Changing a nanobody's interface with a Fagaceae MATH domain protein

The target is a MATH domain-containing protein from the beech family, Fagaceae, and the binder is a 116-residue nanobody. Nothing here was measured: every structure and every effect on binding is a model's prediction.

Target sequence: MIKEPPNRIMTWKIENFSKKDKVLYASQVYVVGELKWKILIYPNGFYNEAPKAISVFLDSVDCIAPDYKIFVDFKLRIRDQINNKHAEERAKHWFSASCNDWGFSQLLSRRDLEDASKGFLVDDTLIVEAEIMVMSTVK

Starting nanobody: QVQLQESGGGLVQPGGSLRLSCAASGDISDIYGVGWYRQSPGKQRELVATISSGGRTFHVYSVKGRFTISRENAKNAWYLQMNSLKPEDTGVYYCHAISVDGPTSWGQGTQVTVSS

Predicted complex (target, then binder):
């Protein structure tokens, strides 16, 4: 059954971004389509790629039953706070007990992040969004 | 806090196989992902492979097709299956855990020696 989820845009303001020294951070829990989600960010990338980049993933918080899958068509973006030229990618993924997160290892390069003219960091704040376009369960 | 213990190292001839294990205890619910690293004498510790809690894996080019990282869902354990071993794979292999919004943890290491 395909549903249009209410409150489908999850917005995460990450203040003091330059002081983030951990490998991985998670957002608060968001409820979309009666399911719980988090956004995951690797400020220096998922260890496997050069050049260094911001990695962003959508994570299903709810326990997914072994024989069930949740189809999600979604976007992940880092907002350009000056020129509205956001770094944005779209994915379709079957979230399941064996694969409960999905996203992009190089959503925004560190070079572009650190270029003040690109508008991604303003007042040391990064704005990350996840937008669910379509969500459906199979059973 | 998370504690990690590696096992499964040893001496093996070129072309042989070993399976390394990493067992976690303590605050294991905080672990999001695990990586295997290795350190040869006189060299820096280098990444070998990673696996996330969601099952996403990565293997560095030098081991791709020969090594496989995996996780047992019902256990607090991760594995590195190492096939077609070469002398240049010799080193101390470390398990490394990452957590969300938190510190990382290292194991004490297990020696792998590939020699005839």
């Amino acid at each position: 059954m395909i549903k249009e989820p209410p409150n489908r845009i999850m917005t995460w303001k990450i203040e003091n971004f330059s002081k983030k020294d951990k490998v991985l951070y998670a957002s608060q829990v968001y409820v979309v389509g009666e399911l719980k989600w988090k956004i995951l960010i690797y400020p220096n990338g998922f260890y496997n790629e050069a050049p260094k980049a911001i990695s962003v993933f959508l994570d299903s918080v709810d326990c997914i039953a072994p024989d069930y899958k949740i189809f999600v068509d979604f976007k992940l973006r880092i907002r350009d706070q000056i020129n509205n030229k956001h770094a944005e990618e779209r994915a379709k993924h079957w979230f399941s007990a064996s694969c409960n997160d999905w996203g992009f290892s190089q959503l925004l390069s560190r070079r572009d992040l650190e270029d003040a003219s690109k508008g991604f960091l303003v007042d040391d704040t990064l704005i990350v969004e996840a937008e669910i376009m379509v969500m459906s369960t199979v059973k | 806090q998370v504690q990690l213990q590696e096992s499964g190292g040893g001496l093996v001839q070129p072309g042989g196989s070993l399976r390394l294990s990493c067992a976690a205890s303590g605050d294991i619910s905080d672990i999001y992902g695990v990586g295997w690293y290795r350190q040869s004498p006189g060299k820096q510790r280098e990444l070998v492979a990673t696996i996330s809690s969601g099952g996403r894996t990565f293997h560095v080019y030098s081991v791709k097709g020969r090594f496989t990282i995996s996780r047992e869902n019902a256990k607090n354990a991760w594995y590195l299956q190492m096939n077609s071993l070469k002398p240049e794979d010799t080193g101390v292999y470390y398990c490394h855990a990452i957590s969300v919004d938190g510190p990382t943890s290292w194991g004490q290491g297990t020696q792998v020696t590939v020699s005839s």

Numbering runs sequentially along each chain, without an antibody scheme. In the starting design, CDR3 lies along target residues Val23 to Ala26, using Ile98, Val100 and its own Asp101. Tyr32 of CDR1 rests against the target's Leu24 and Leu40 and hydrogen-bonds to the target's Asp101. In CDR2, Arg56 forms a salt bridge with that same aspartate and meets the target's Phe46 and Phe57, while Phe58 contacts its Asn48. Framework Leu47 leans on target Tyr47. Each mutant is compared with the reference, the best design so far.

1. The mutant S53R/I98P/T104D edits Ser53, which grazes target Asn100, along with Ile98, which rests on target Val23, and Thr104, which only brushes it. Predicted affinity is higher, and this becomes the reference. Arg53 forms a salt bridge with target Asp59 and a backbone hydrogen bond to target Asp101, while Pro98 covers target Val23 and Leu24. The pose shifts: Tyr32 now bonds to target Lys38, and Arg56 loses its salt bridge. The new charge pair plausibly helps, but no edit can be credited alone.

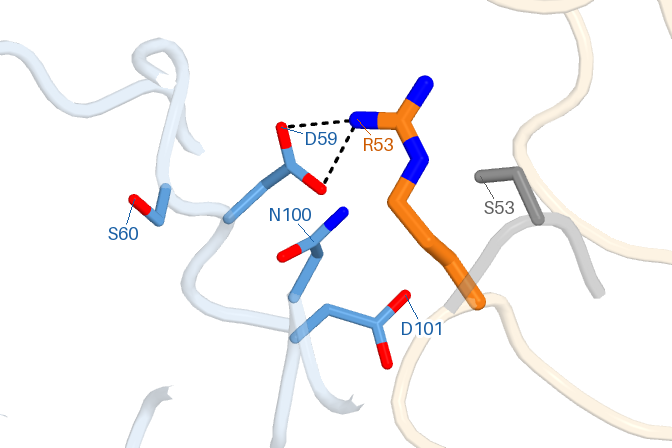
S53R near target Asp59, Asn100 and Asp101, with the old side chain gray, the new one orange and the target's residues blue. Here and below, any dashes link polar atoms that lie close in one sampled model; the text goes by what most predictions agree on, which may be fewer bonds.

2. In S52T/F58Y/V100L, the outgoing Ser52 touches target Phe46 and hydrogen-bonds to target Asp101, Phe58 lies against target Tyr47 and Glu49, and Val100 against target Leu24 and Tyr25. Predicted affinity is about unchanged, so the reference stays. Thr52 keeps the serine's contacts, Tyr58 adds target Phe46 and a hydrogen bond to Glu49, and Leu100 reaches target Ala26. Arg53 loses its backbone bond, so gains and losses may cancel.

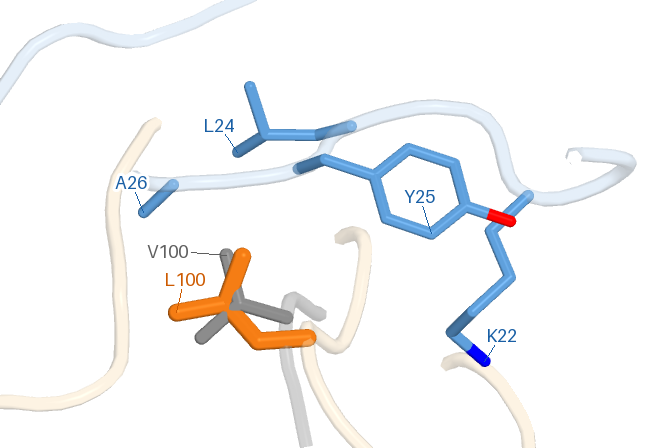
V100L beside target Leu24, Tyr25 and Ala26.

3. S52Y/R56K/F58I replaces the same serine and phenylalanine, plus Arg56, which lies against target Phe57 and Trp102 and bonds to the backbone of target Gly103. This mutant underperforms in silico. Tyr52 bonds to target Ser55 instead of Asp101, Lys56 keeps the Gly103 bond but leaves the rings, and Ile58 hardly reaches target Tyr47. Flat guanidinium and phenyl groups probably suit this aromatic surface better than their replacements.

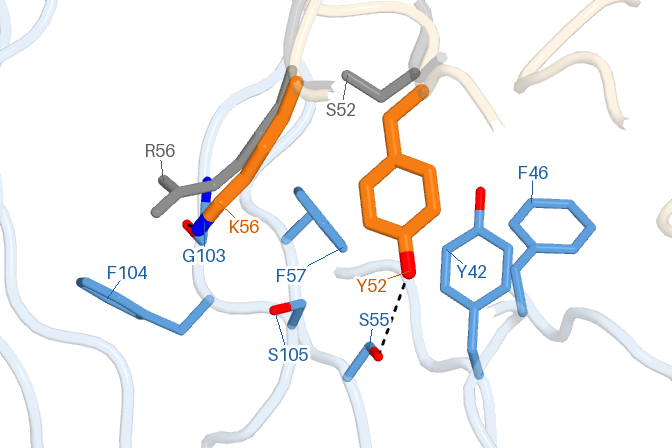
S52Y and R56K among target Phe46, Ser55, Phe57 and Gly103.

4. I51L/S99D/D104L alters Ile51 and Asp104, which skim target Phe46 and Val23 respectively, and Ser99, which makes a backbone hydrogen bond to target Lys22. It is a much poorer predicted binder. Neither leucine finds a lasting contact, and Asp99 trades the Lys22 bond for contact with target Leu24. Ser52 and Arg53 also lose their hydrogen bonds to target Asp101, suggesting a disturbance that extends across both loops.

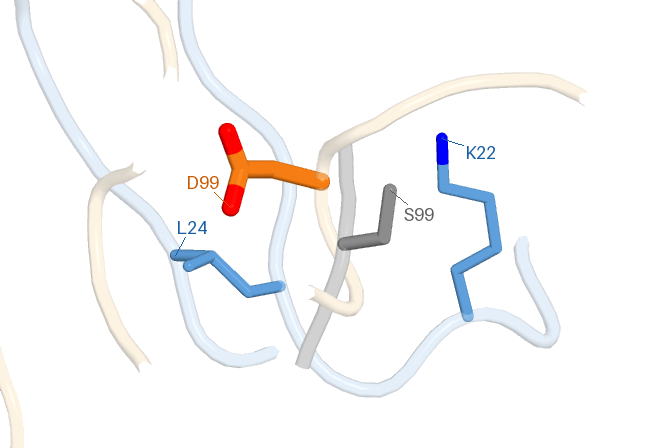
S99D with target Lys22 and Leu24.

5. I51F/R53Y/V100I changes the peripheral Ile51, Arg53 with its salt bridge to target Asp59, and Val100 beside target Leu24 and Tyr25. Predicted affinity is far lower. Ile100 gains target Ala26, but Phe51 has no stable partner, Tyr53 retains only target Asn100, and Ser52 lets go of target Asp101. Removing a positive charge from between these aspartates is a likely cost, though the edit at 51 may contribute.

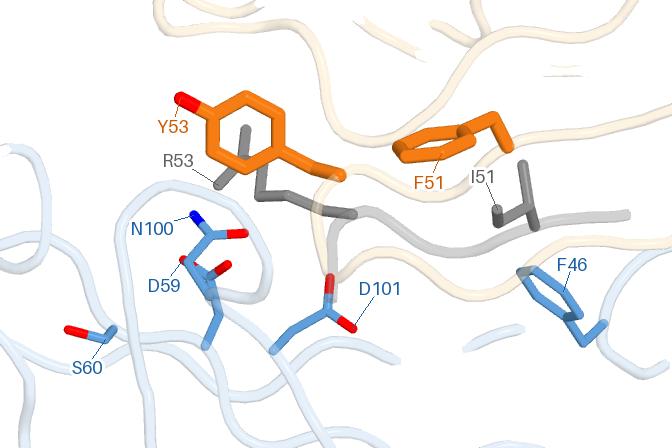
R53Y and I51F with target Phe46, Asp59, Asn100 and Asp101.

6. S52N edits only the serine that meets target Phe46 and Asp101. The mutant performs about as well in silico and is not carried forward. Asn52 preserves both interactions, so another small hydrogen-bond donor seems to serve. Elsewhere, Arg53 loses its backbone bond, while Arg71 bonds to the backbone of target Ser98 and Asp104 pairs with target Lys22.

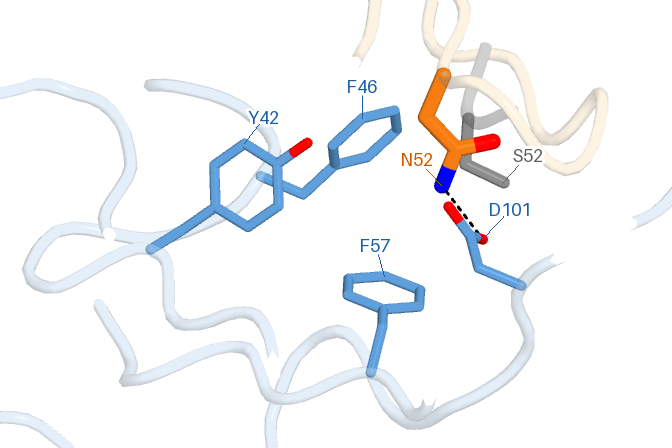
S52N near target Phe46, Phe57 and Asp101.

7. D101E lengthens the binder's own Asp101, which now has only a glancing contact with target Lys22. Predicted binding holds level, and the reference stands. Glu101 is just as distant, so the extra methylene apparently has nothing to engage.

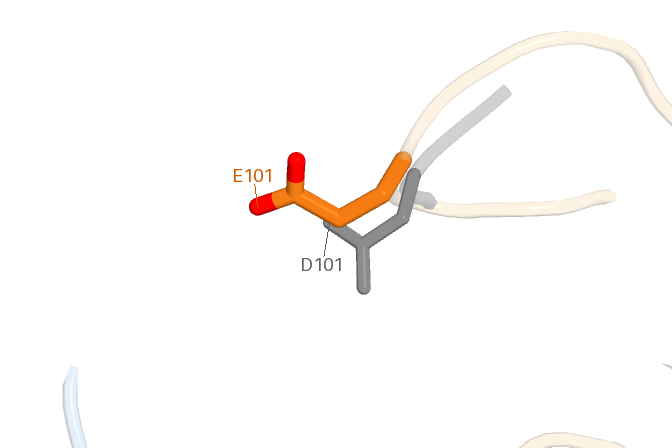
D101E, with no target residue close enough to be drawn.

8. S52T/F58Y/D104T replaces Ser52 at target Phe46 and Asp101, Phe58 at target Tyr47 and Glu49, and Asp104 at the edge of target Val23. The combination is predicted to weaken binding. This time Thr52 and Tyr58 form no hydrogen bonds to the target. Ser99 and Gly102 release target Lys22, and the binder's Asp101 returns to its starting backbone bond with target Leu24. Since the first two edits also appeared in the neutral mutant 2, losing either Asp104 or that mutant's Leu100 may explain the difference.

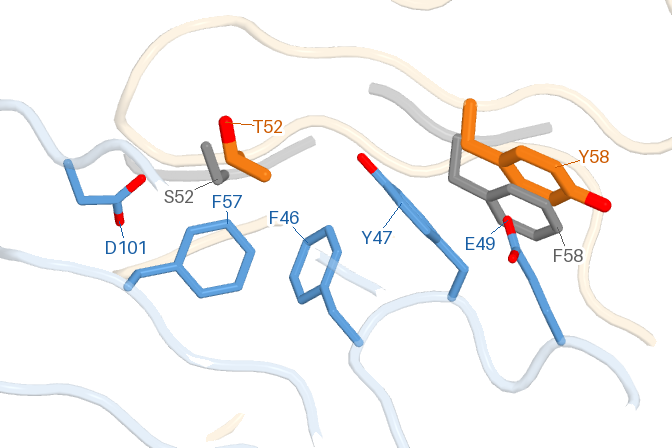
S52T and F58Y with target Phe46, Tyr47, Glu49 and Asp101.

9. V100L, on its own, enlarges the valine that rests against target Leu24 and Tyr25. It outperforms the reference in silico and takes its place. Leu100 keeps both contacts and extends to target Ala26, probably burying more nonpolar surface. In hindsight, the accompanying edits in mutant 2 seem to have masked this benefit.

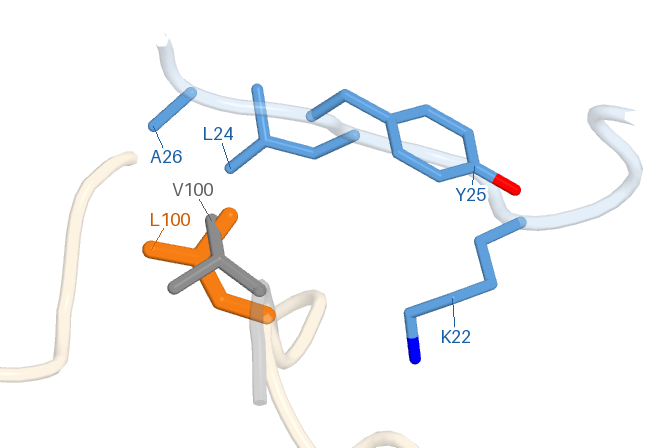
V100L against target Leu24, Tyr25 and Ala26.

10. I28T/S52T/S99R combines Ile28 of CDR1, which has no regular target contact, with Ser52 and Ser99, which bond to target Asp101 and Lys22 respectively. The result is a poorer predicted binder. Thr28 remains unengaged, Thr52 meets target Phe46 and Phe57 but misses the aspartate, and Arg99 only brushes Lys22. Either lost hydrogen bond could be responsible, and an arginine near a lysine may add repulsion.

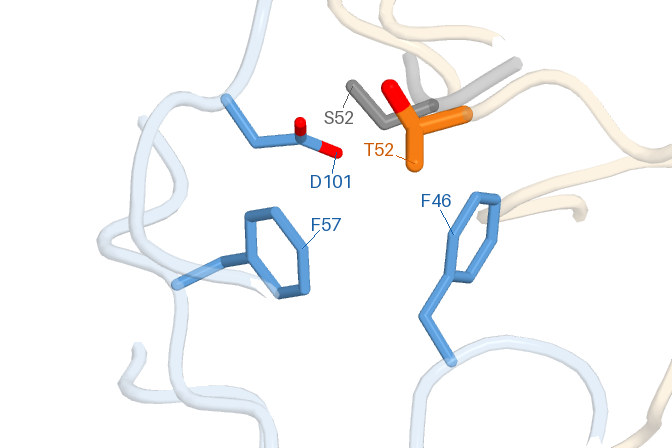
S52T with target Phe46, Phe57 and Asp101.

11. D104I swaps the aspartate at the fringe of target Val23 for a branched hydrocarbon. Predicted affinity drops sharply, and the mutant cannot be placed reliably on the target. So faint a contact does not explain the loss. Leucine and threonine here also appeared in weaker predicted binders, so the aspartate may support the shape of CDR3 or favor the nearby positive charge of target Lys22.

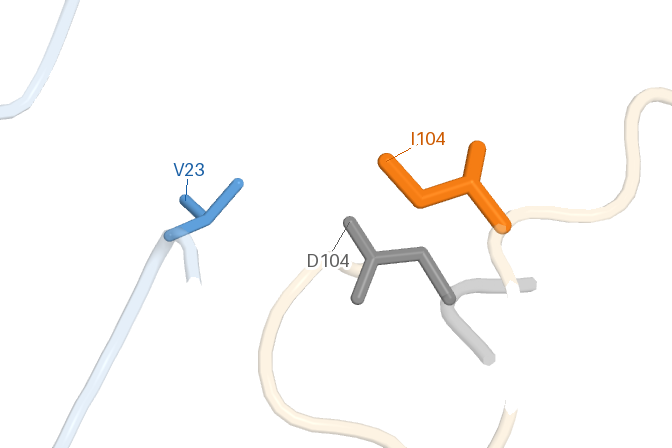
D104I laid onto the reference's pose, beside target Val23.

12. I28T alone changes the CDR1 isoleucine that has no lasting partner on the target. Predicted affinity is essentially the same, and the edit is not kept. Thr28 makes no steady contact either, which points to the edits at 52 or 99 as the trouble in mutant 10.

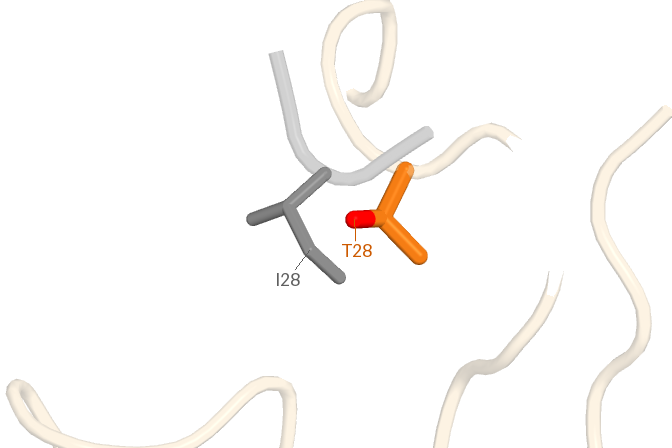
I28T, with no target residue near enough to appear.

13. F58R puts a positive charge in place of the ring that lies against target Tyr47. The edit is predicted to weaken binding. Arg58 touches target Glu49 without forming a salt bridge. Gly35, Tyr37 and His96 pick up Tyr47, but Thr50 leaves target Phe46 and Ser52 loses target Asp101. As with isoleucine, the likely lesson is that this position needs an aromatic ring to seat CDR2.

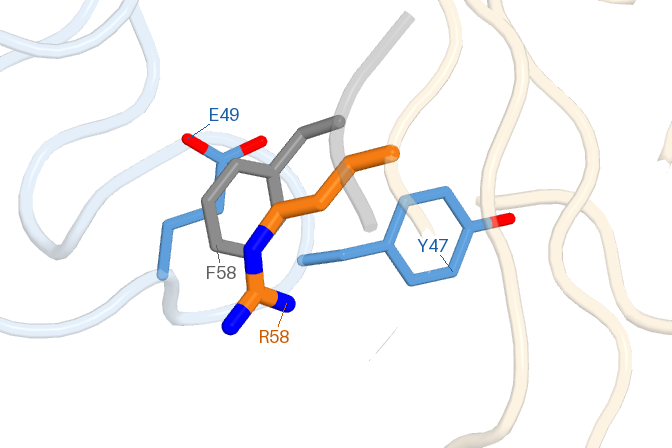
F58R with target Tyr47 and Glu49.

14. Y32L/S52A/F58N replaces Tyr32, which contacts target Leu24 and Leu40 and bonds to target Lys38, together with Ser52 at target Phe46 and Asp101, and Phe58 at target Tyr47. It underperforms severely in silico. No dependable binding pose emerges, so new contacts cannot be assigned. Stripping away both rings and both hydroxyls probably removes too much anchoring, though the individual costs are unknown.

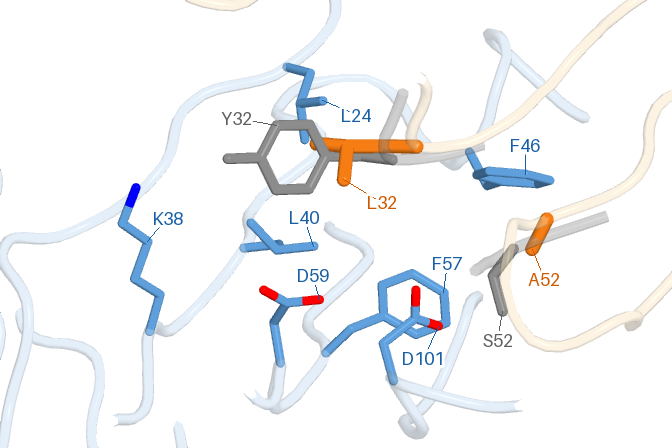
Y32L and S52A with target Leu24, Lys38, Leu40, Phe46 and Asp101.

15. T50N/G55D/F58Y edits Thr50, which rests on target Phe46, Gly55, which skirts target Asp101 and Trp102, and Phe58 at target Tyr47. The mutant is predicted to strengthen binding and becomes the reference. Asn50 keeps Phe46 and bonds to its backbone, while Tyr58 spans target Phe46, Tyr47 and Glu49 and hydrogen-bonds to the glutamate. Asp55 stays marginal, and Arg56 loses its bond to target Gly103. A firmer polar grip on the Phe46 loop is a plausible cause, but none of these edits is isolated, and Tyr58 brought no net gain in the mutants carrying S52T.

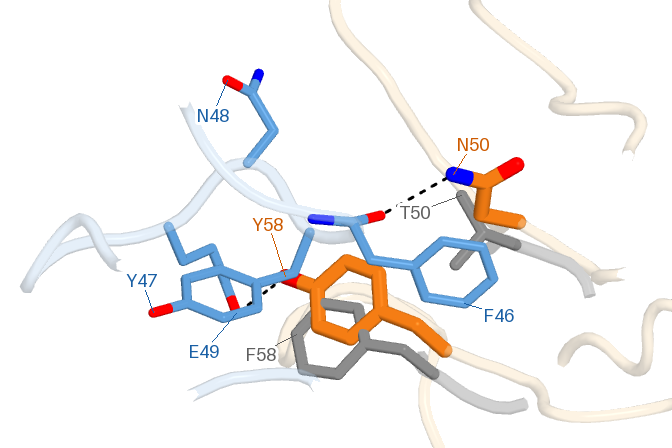
F58Y and T50N along target Phe46, Tyr47, Asn48 and Glu49.

The best design is mutant 15, which carries T50N/S53R/G55D/F58Y/I98P/V100L/T104D. Its predicted affinity is far higher than the starting design's, and its interface is modelled with confidence.

Final nanobody: QVQLQESGGGLVQPGGSLRLSCAASGDISDIYGVGWYRQSPGKQRELVANISRGDRTYHVYSVKGRFTISRENAKNAWYLQMNSLKPEDTGVYYCHAPSLDGPDSWGQGTQVTVSS

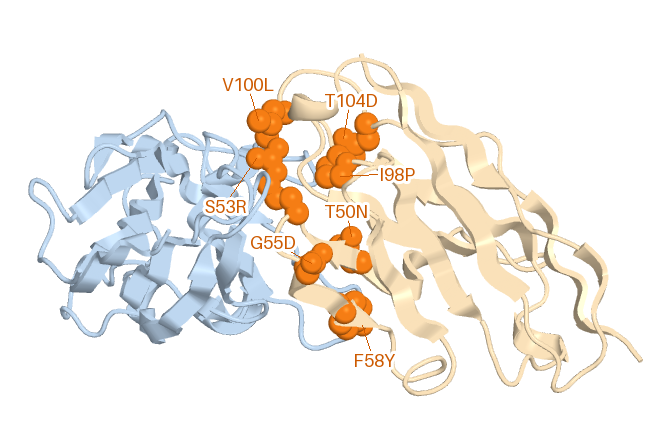
The whole final complex, with the target pale blue, the binder pale orange and side chains that differ from the start as orange spheres.

For this target, the predictions favor a CDR2 that matches both its acidic and its aromatic surfaces. That means arginine at 53 to pair with target Asp59, and a small donor at 52, serine or asparagine, for target Asp101. Every mutant seen to lose that hydrogen bond from position 52 is a poorer predicted binder. The target's Phe46 to Glu49 loop appears to want an aromatic ring at 58, with Tyr58 and Asn50 the best pairing tried, while Arg56 lies against target Phe57 and Trp102.

On the target's Lys22 to Ala26 stretch, the predictions favor nonpolar contact from Pro98 and Leu100, the latter being the only gain shown by a lone edit, with Ser99 preserving the backbone bond to Lys22. Tyr32 links target Leu24, Leu40 and Lys38 and is best retained. The substitutions tried at binder positions 28 and 101 matter little. The predictions argue against a hydrophobic residue at 104 and a nonaromatic one at 58 and, less firmly because those edits came in groups, against bulk at 52, charge at 99 or replacing Ile51.